User: How does a binder cover a helical surface where greasy side chains lie among charged ones? My target is a Cyanophyceae protein containing a transposase IS116/IS110/IS902 C-terminal domain.

Target sequence: MQQQEQNRLATADPILVEAINAHIDFLKDQIEMTKKLIRQHFDQHPHLKSQRDLLTSIPGIAELTATVLLAEIRDISAFDTADQLAAFAGLTPREFSSGSSIHGKPRLSKMGNSRLRKALFMPAIVARRYNSPIASFCARLTAKGKSKMSVIGAVMHKLLRQVFGVLKSQRSFDPNFVQIPS

Starting 63-residue minibinder: DDDDDDAEFEFERFRRELIFLAKIALRLLKRSAKENPGNSDAKESANPLDVALQRILVKVLSQ

In silico complex, binder last:
């Protein structure tokens, strides 16, 4: 507390402001180097790169998200169903007690893999526009009056099911695979 | 004042991004070691990527 106030007073000093900016530049350089190292790692591991390409075939999932998913899921064969993967990520629906306040245990105290959930948040927002099965699902929930955060949570769950599907099948996502004329 | 707040915001933003990327990269290395159990991540315990990432994390977390 007092150290933060002394640091704030010190950051008004031009020399300390210059030092902070130099640290920012150092951080930017290290970020770029880390991104290059990750890219080189994928280039040296063709199977892993193929898995990343499967994931990025899902509208809403970019390369960074795919990297996080691969780092956190590790072995899709550990999951027999998409529901098991969803439970691992902490995305199963959980109703906060609907009655007595005595039963109001926090539903967020059991989080699952928070890194997976954080990684799916922005993709879920994007998928509402560009992932046609998810767009239809999102429209139905909105028509039922669900809140925006409830819809995003449900979309994150649906998106994770698409992730499970491409990794299990080893086939790229096909947003036009809806029907076959007969 | 606004400049100081902006610099603190940018510093924390980049610090968090670097920690995030470094941890993801380390996890990715662990996954790749599992896919090639022939010992080595090949070049043994001194994988240059692991060393670089550990050095980054030590510097950033000590701040």
């Amino acid at each position: 507390m007092q150290q933060q106030e002394q640091n704030r007073l010190a950051t008004a000093d031009p020399i300390l402001v210059e030092a902070i900016n130099a640290h920012i530049d150092f951080l930017k350089d290290q970020i770029e180097m880390t991104k290059k190292l990750i890219r080189q790692h994928f280039d040296q591991h063709p199977h892993l790169k193929s898995q990343r390409d499967l994931l990025t075939s899902i509208p809403g999932i970019a390369e960074l998200t795919a990297t996080v998913l691969l780092a956190e899921i590790r072995d899709i064969s550990a999951f027999d169903t998409a529901d098991q993967l969803a439970a691992f990520a902490g995305l199963t629906p959980r109703e906060f007690s609907s009655g007595s306040s005595i039963h109001g245990k926090p539903r967020l105290s059991k989080m699952g893999n928070s890194r997976l959930r954080k990684a799916l948040f922005m993709p879920a927002i994007v998928a509402r526009r560009y992932n046609s099965p998810i767009a239809s699902f999102c429209a139905r929930l909105t028509a039922k009056g669900k809140s925006k955060m409830s819809v995003i949570g449900a979309v994150m769950h649906k998106l994770l099911r698409q992730v499970f599907g491409v990794l299990k099948s080893q086939r790229s996502f096909d947003p036009n695979f809806v029907q076959i004329p007969s | 004042d606004d400049d100081d707040d902006d610099a603190e915001f940018e510093f924390e933003r980049f610090r968090r991004e670097l920690i995030f990327l470094a941890k993801i990269a380390l996890r990715l290395l662990k996954r790749s070691a599992k896919e090639n159990p022939g010992n080595s991540d090949a070049k043994e315990s001194a994988n240059p990527l692991d060393v670089a990432l550990q050095r980054i994390l030590v510097k950033v977390l000590s701040q």

Advisor: It has to bury nonpolar surface while leaving charges paired or in water. All structures and outcomes here are computed predictions about the interface, not measurements. Each round modifies the baseline, the best design so far.

User: My colleague thinks F20I/L28R/R31K binds more poorly than the start. Is that true?

Advisor: Yes, predicted binding is far poorer. In the baseline, binder Phe20 touches target Leu64 and Val68, binder Leu28 sits among target His41, Phe42, Leu48, Leu70 and Ala71, and binder Arg31 hydrogen-bonds to the target backbone. The variant cannot be placed reliably. Burying a charge at 28 is a plausible cause.

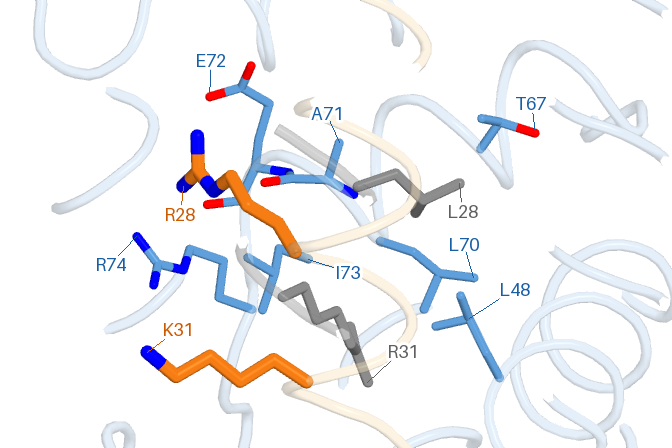
L28R/R31K overlaid on the baseline pose near target Leu48, Leu70 and Arg74, with old side chains gray, new ones orange and target residues blue. Each close-up shows one of several predicted models, with close polar atoms joined by dashes; the discussion ignores those that don't recur across predictions.

User: Does E17A/L29Q/K34L weaken or strengthen the grip?

Advisor: It weakens the predicted grip. Binder Ala17 loses glutamate's salt bridge to target Lys35 and most of its contact with Ile31. Binder Gln29 still meets target His41, while Leu34 only grazes target Arg74. The losses at 17 may matter, but that substitution is not isolated.

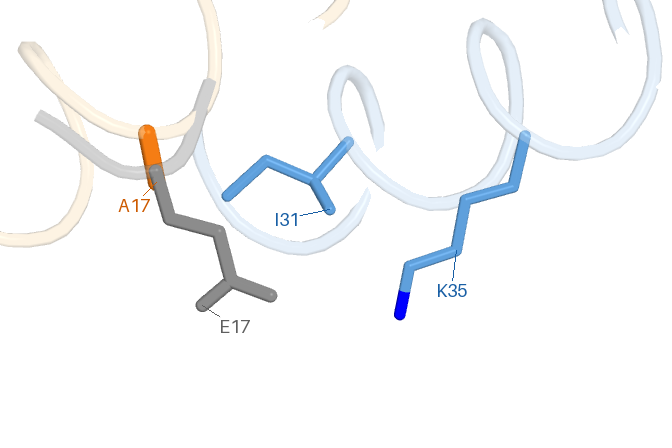
E17A beside target Ile31 and Lys35.

User: Tell me plainly whether R27P/L28Y helps or harms.

Advisor: It greatly harms predicted binding, leaving no trustworthy pose. Binder Arg27 normally pairs with target Glu72. Proline removes that charge and may distort the helix, while tyrosine may crowd the pocket holding binder Leu28.

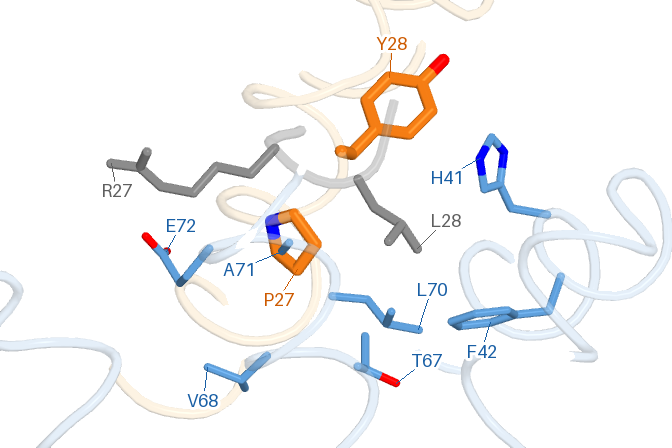
R27P/L28Y overlaid on the baseline pose near target His41, Phe42 and Glu72.

User: Is A7V/F11Y an upgrade?

Advisor: No, it is predicted to be a sideways move. Binder Val7 meets target Ile20 more fully than alanine, and binder Tyr11 keeps phenylalanine's contacts with target His23, Ile24 and Leu27. Ties are not carried forward.

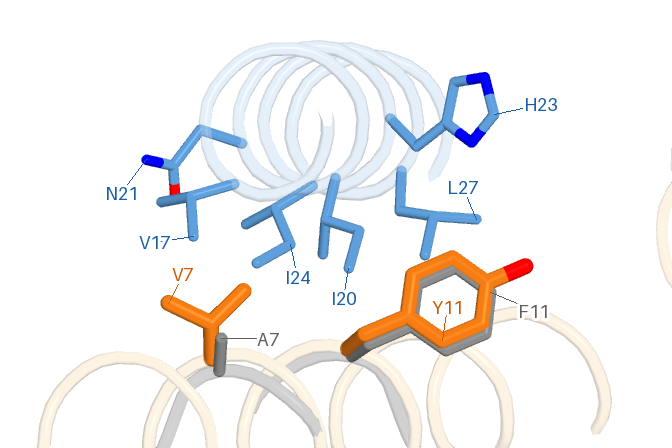
A7V/F11Y near target Ile20, His23, Ile24 and Leu27.

User: Does E17W/R31E bind more poorly, as my colleague suspects?

Advisor: Yes, far more poorly in the prediction, with no dependable placement. Binder Trp17 cannot keep the salt bridge to target Lys35. Binder Glu31 cannot donate arginine's hydrogen bonds to the backbone of target Leu70 and Arg74, and may repel those carbonyls.

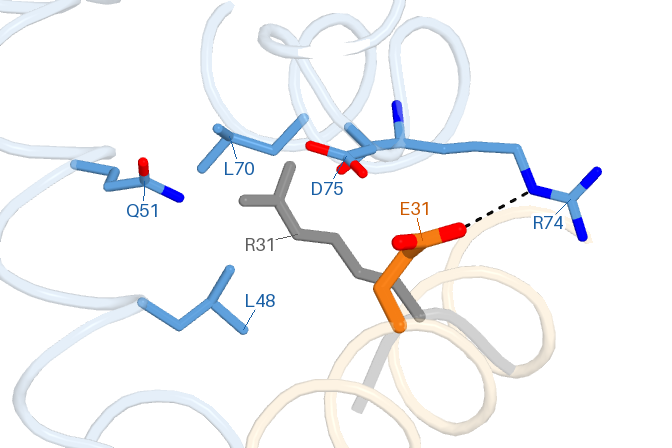
R31E near target Leu70, Arg74 and Asp75.

User: Does L29E/K34E/I56F loosen or tighten the hold?

Advisor: Neither, the modelled hold is essentially unchanged. Binder Glu29 trades packing for a hydrogen bond with target His41, and binder Glu34 turns a like-charge encounter with target Arg74 into a salt bridge. Binder position 56 goes from marginal contact to nothing steady. The new polar pairs bring no evident net gain.

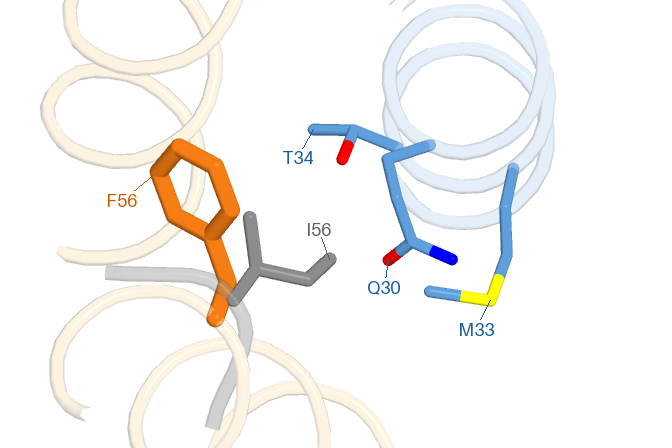
I56F with target Gln30, Met33 and Thr34.

User: Does D4T/R31Y help or harm?

Advisor: Neither, by prediction. Binder Tyr31 retains target Leu48 and the backbone hydrogen bond to Arg74 but loses Leu70. Binder Thr4, like aspartate, only skims the target.

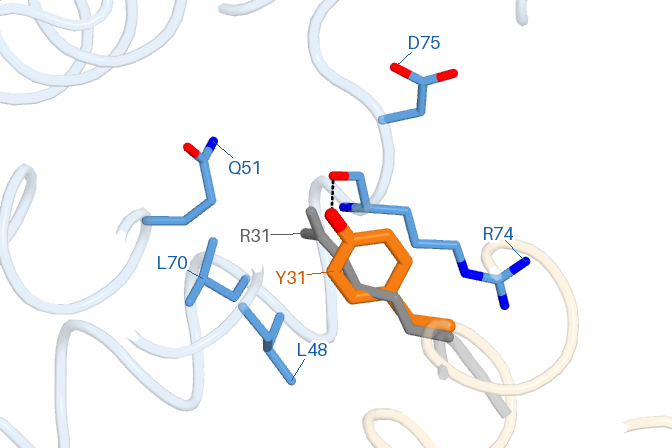
R31Y near target Leu48, Leu70 and Arg74.

User: Is S32T/Q63R a step up?

Advisor: No, computed binding stays level. Binder Thr32 preserves serine's hydroxyl and its hydrogen bond to target His41, adding some packing there. Binder Arg63 loses glutamine's faint contact with target His23.

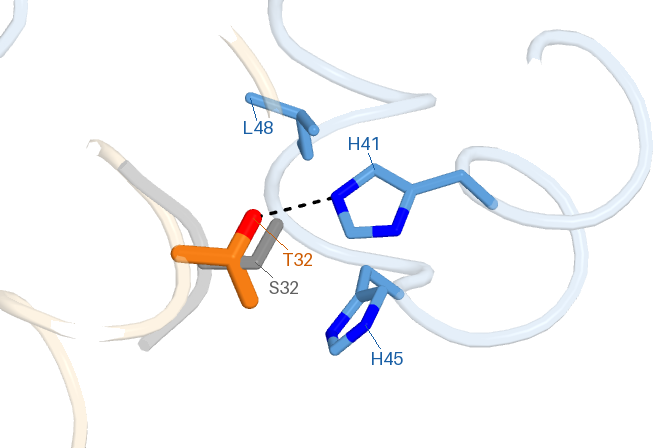
S32T beside target His41, His45 and Leu48.

User: My colleague expects poorer binding from L21V/L29D/R31E. Do you agree?

Advisor: Yes, it is predicted to be far poorer, with no credible pose. In the baseline, binder Leu21 rests on target Thr34 and Lys35, and binder Leu29 on target His41. Glu31 recurs in a failing binder, making it suspect, though aspartate at 29 could also destabilize the helix.

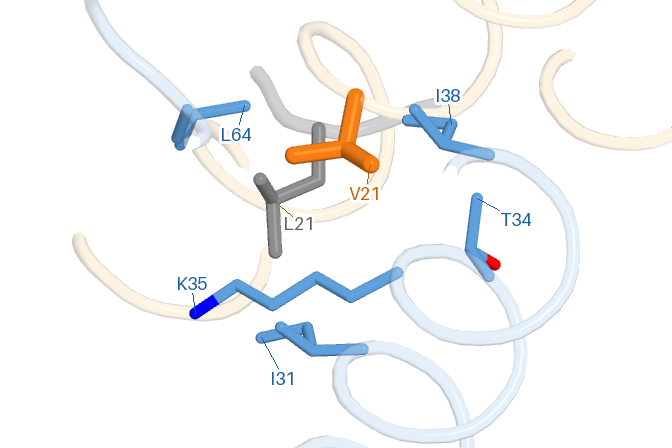
L21V near target Thr34, Lys35 and Leu64.

User: Does R15A/L28M/K59I weaken or strengthen the grip?

Advisor: It sharply weakens the predicted grip, and the pose becomes uncertain. Binder Arg15 and Lys59 hardly touch the target, so flexible methionine may be a poor replacement for the nestled Leu28. Effects on the binder's fold are also possible.

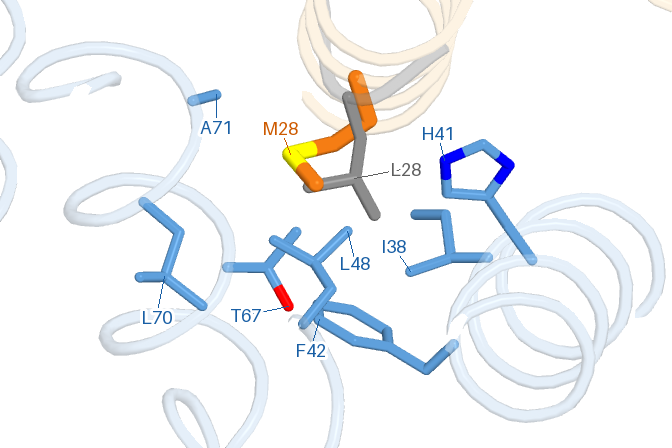
L28M among target His41, Phe42, Leu48 and Ala71.

User: Plainly, does F11K/K34E/V60K help or harm?

Advisor: Neither, in the model. Binder Lys11 keeps target His23 and Ile24 and swaps Leu27 for Ile20, presumably using its hydrocarbon stem. Binder Glu34 again pairs with target Arg74, while binder Lys60 finds no steady partner.

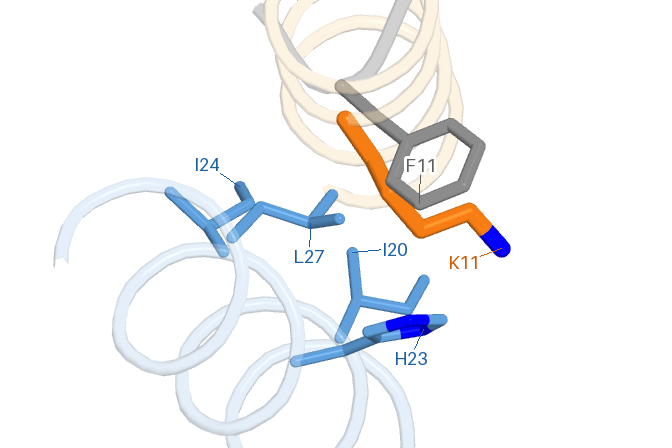
F11K near target Ile20, His23, Ile24 and Leu27.

User: Is R27G/E35Q an upgrade?

Advisor: No, a predicted tie. Binder Gly27 gives up the salt bridge to target Glu72 but also escapes the like charge of target Arg115, so the effects may cancel. Binder position 35 remains uninvolved.

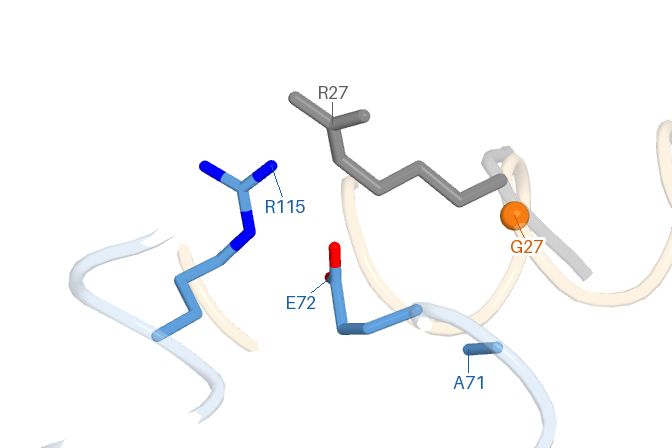
R27G near target Ala71, Glu72 and Arg115.

User: Is A7L/R27E/L28F a poorer binder, as my colleague believes?

Advisor: No, predicted binding is comparable. Binder Phe28 occupies leucine's pocket against target Phe42, Leu48, Leu70 and Ala71, so a nonpolar ring can apparently fit. Binder Glu27 pairs with target Arg74, replacing arginine's bridge to Glu72, and binder Leu7 reaches target Val17.

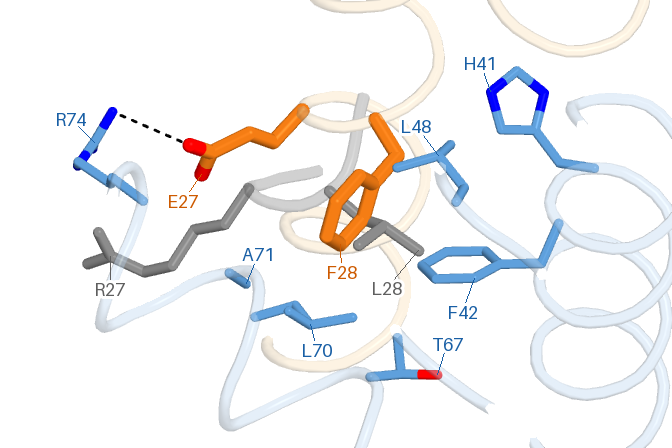
R27E/L28F near target Phe42, Leu48 and Arg74.

User: Does L18A/L21V/A22I loosen or tighten the hold?

Advisor: It tightens the predicted hold and becomes the baseline. Binder Ala18 keeps target Ile31 but releases Gln30. Binder Val21 keeps target Thr34 and exchanges Lys35 for Leu64, while binder Ile22 presses on Thr34, which alanine only brushed.

On the binder's third helix, Leu49 gains target His41, and Val60 gains target Leu27 and Gln30. Redistributing bulk may seat both helices better, although no single substitution can be credited. Binder Glu17 loses its salt bridge, which therefore seems dispensable.

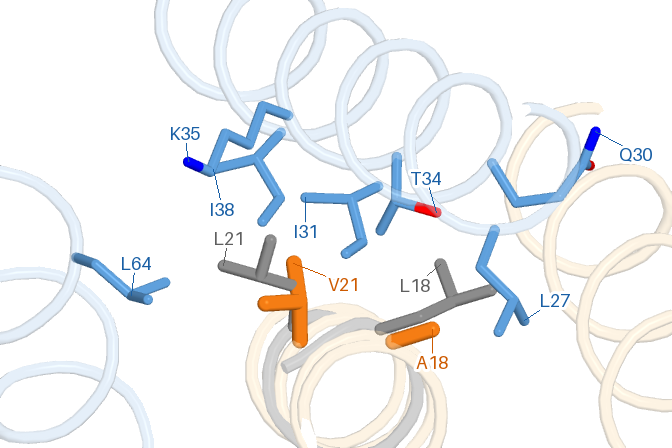
L18A/L21V near target Gln30, Ile31, Thr34 and Leu64.

User: Does F14L/K34N help or harm?

Advisor: Neither, according to the prediction. Binder Leu14 covers target Ile24, Leu27 and Lys28 as phenylalanine does, suggesting the ring is unnecessary. Binder Asn34 removes a like charge near target Arg74 without evident benefit.

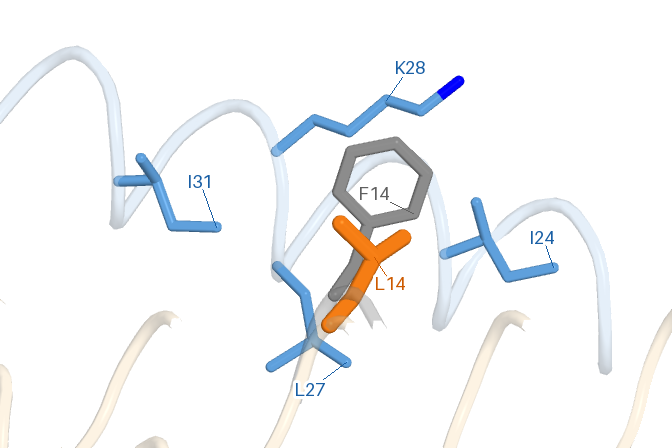
F14L beside target Ile24, Leu27 and Lys28.

User: Is F14K/R31A an upgrade?

Advisor: Yes, a predicted upgrade, and both substitutions join the baseline. Binder Lys14 keeps target Leu27 and Lys28 and gains Ile31, leaving Ile24 to binder Glu10. Binder Ala31 still touches target Arg74 but loses Leu48 and arginine's hydrogen bonds to target Gln51 and the backbone. These contacts do not readily explain the gain.

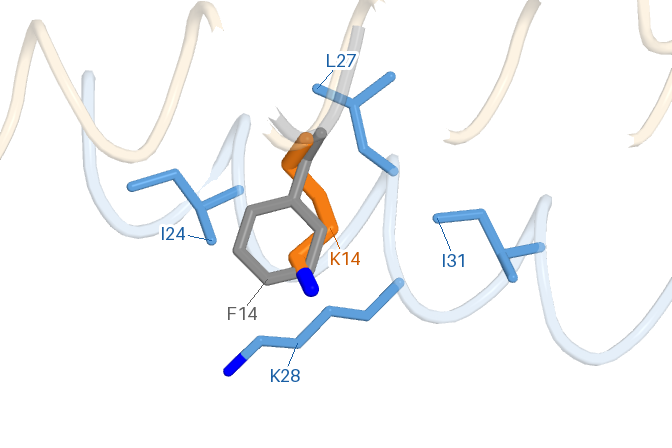
F14K beside target Ile24, Leu27, Lys28 and Ile31.

User: My colleague thinks A7P/Q63L binds more poorly. Does it?

Advisor: No, expected binding is similar. Binder Pro7, near the helix's start, touches target Ile20 as alanine now does. Binder Leu63 keeps target Phe26 and trades a hydrogen bond with His23 for packing against His23 and Leu27.

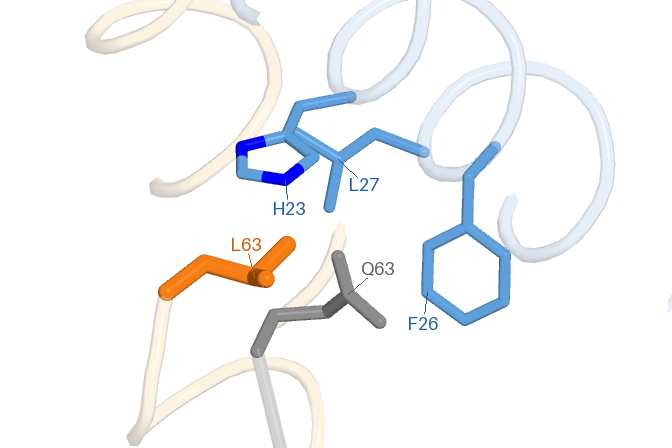
Q63L near target His23, Phe26 and Leu27.

User: Does I24V/I56R/Q63L weaken or strengthen the grip?

Advisor: Neither, the computed grip is much the same. Binder Val24 keeps target Thr67 and Val68 and adds Leu64. Binder Arg56 lies against target Gln30 and Met33 as isoleucine does, and binder Leu63 repeats the previous round's trade.

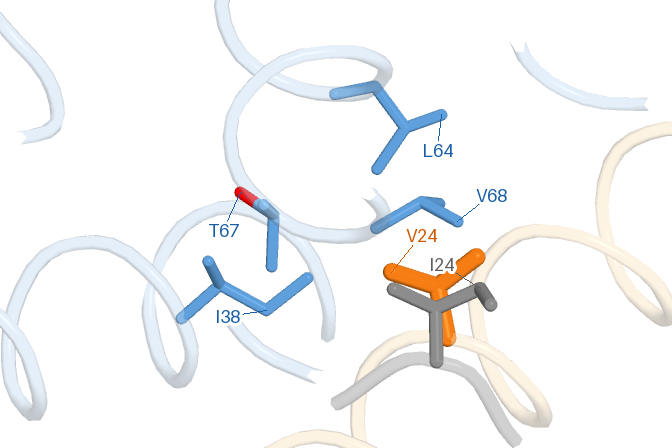
I24V near target Leu64, Thr67 and Val68.

User: Which design comes out best, and what does this target want?

Advisor: The best predicted binder carries F14K/L18A/L21V/A22I/R31A: DDDDDDAEFEFERKRREAIFVIKIALRLLKASAKENPGNSDAKESANPLDVALQRILVKVLSQ

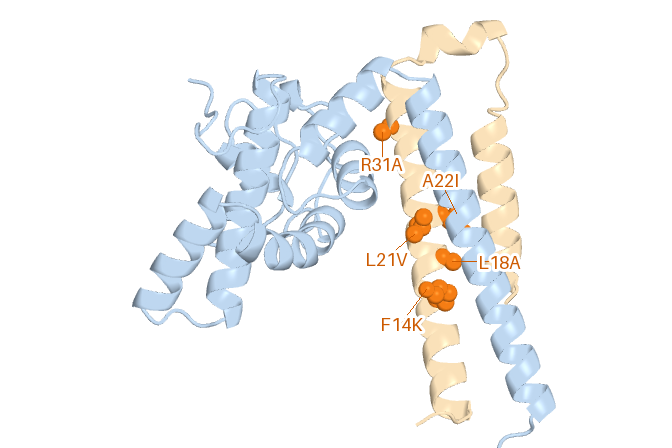
The final complex, with the target pale blue, the binder pale orange and side chains differing from the start as orange spheres.

The predictions favor a largely nonpolar face on the binder's first helix. Ala18, Val21 and Ile22 work as a set around target Ile31 and Thr34, one small side chain with two branched ones. Binder Ile24, or valine, covers target Thr67 and Val68, and binder Leu28 fills the pocket by target Phe42 and Leu48. A hydroxyl at binder position 32 bonds to target His41, while the binder's Leu49, Leu53, Ile56 and Val60 broaden the interface.

Binder positions 11 and 14 accept aromatic or long-stemmed side chains, and 31 can be small. Added salt bridges bring no clear predicted reward. The predictions disfavor variants with arginine, tyrosine or methionine at 28, proline at 27, or glutamate at 31, though each appears only alongside other substitutions.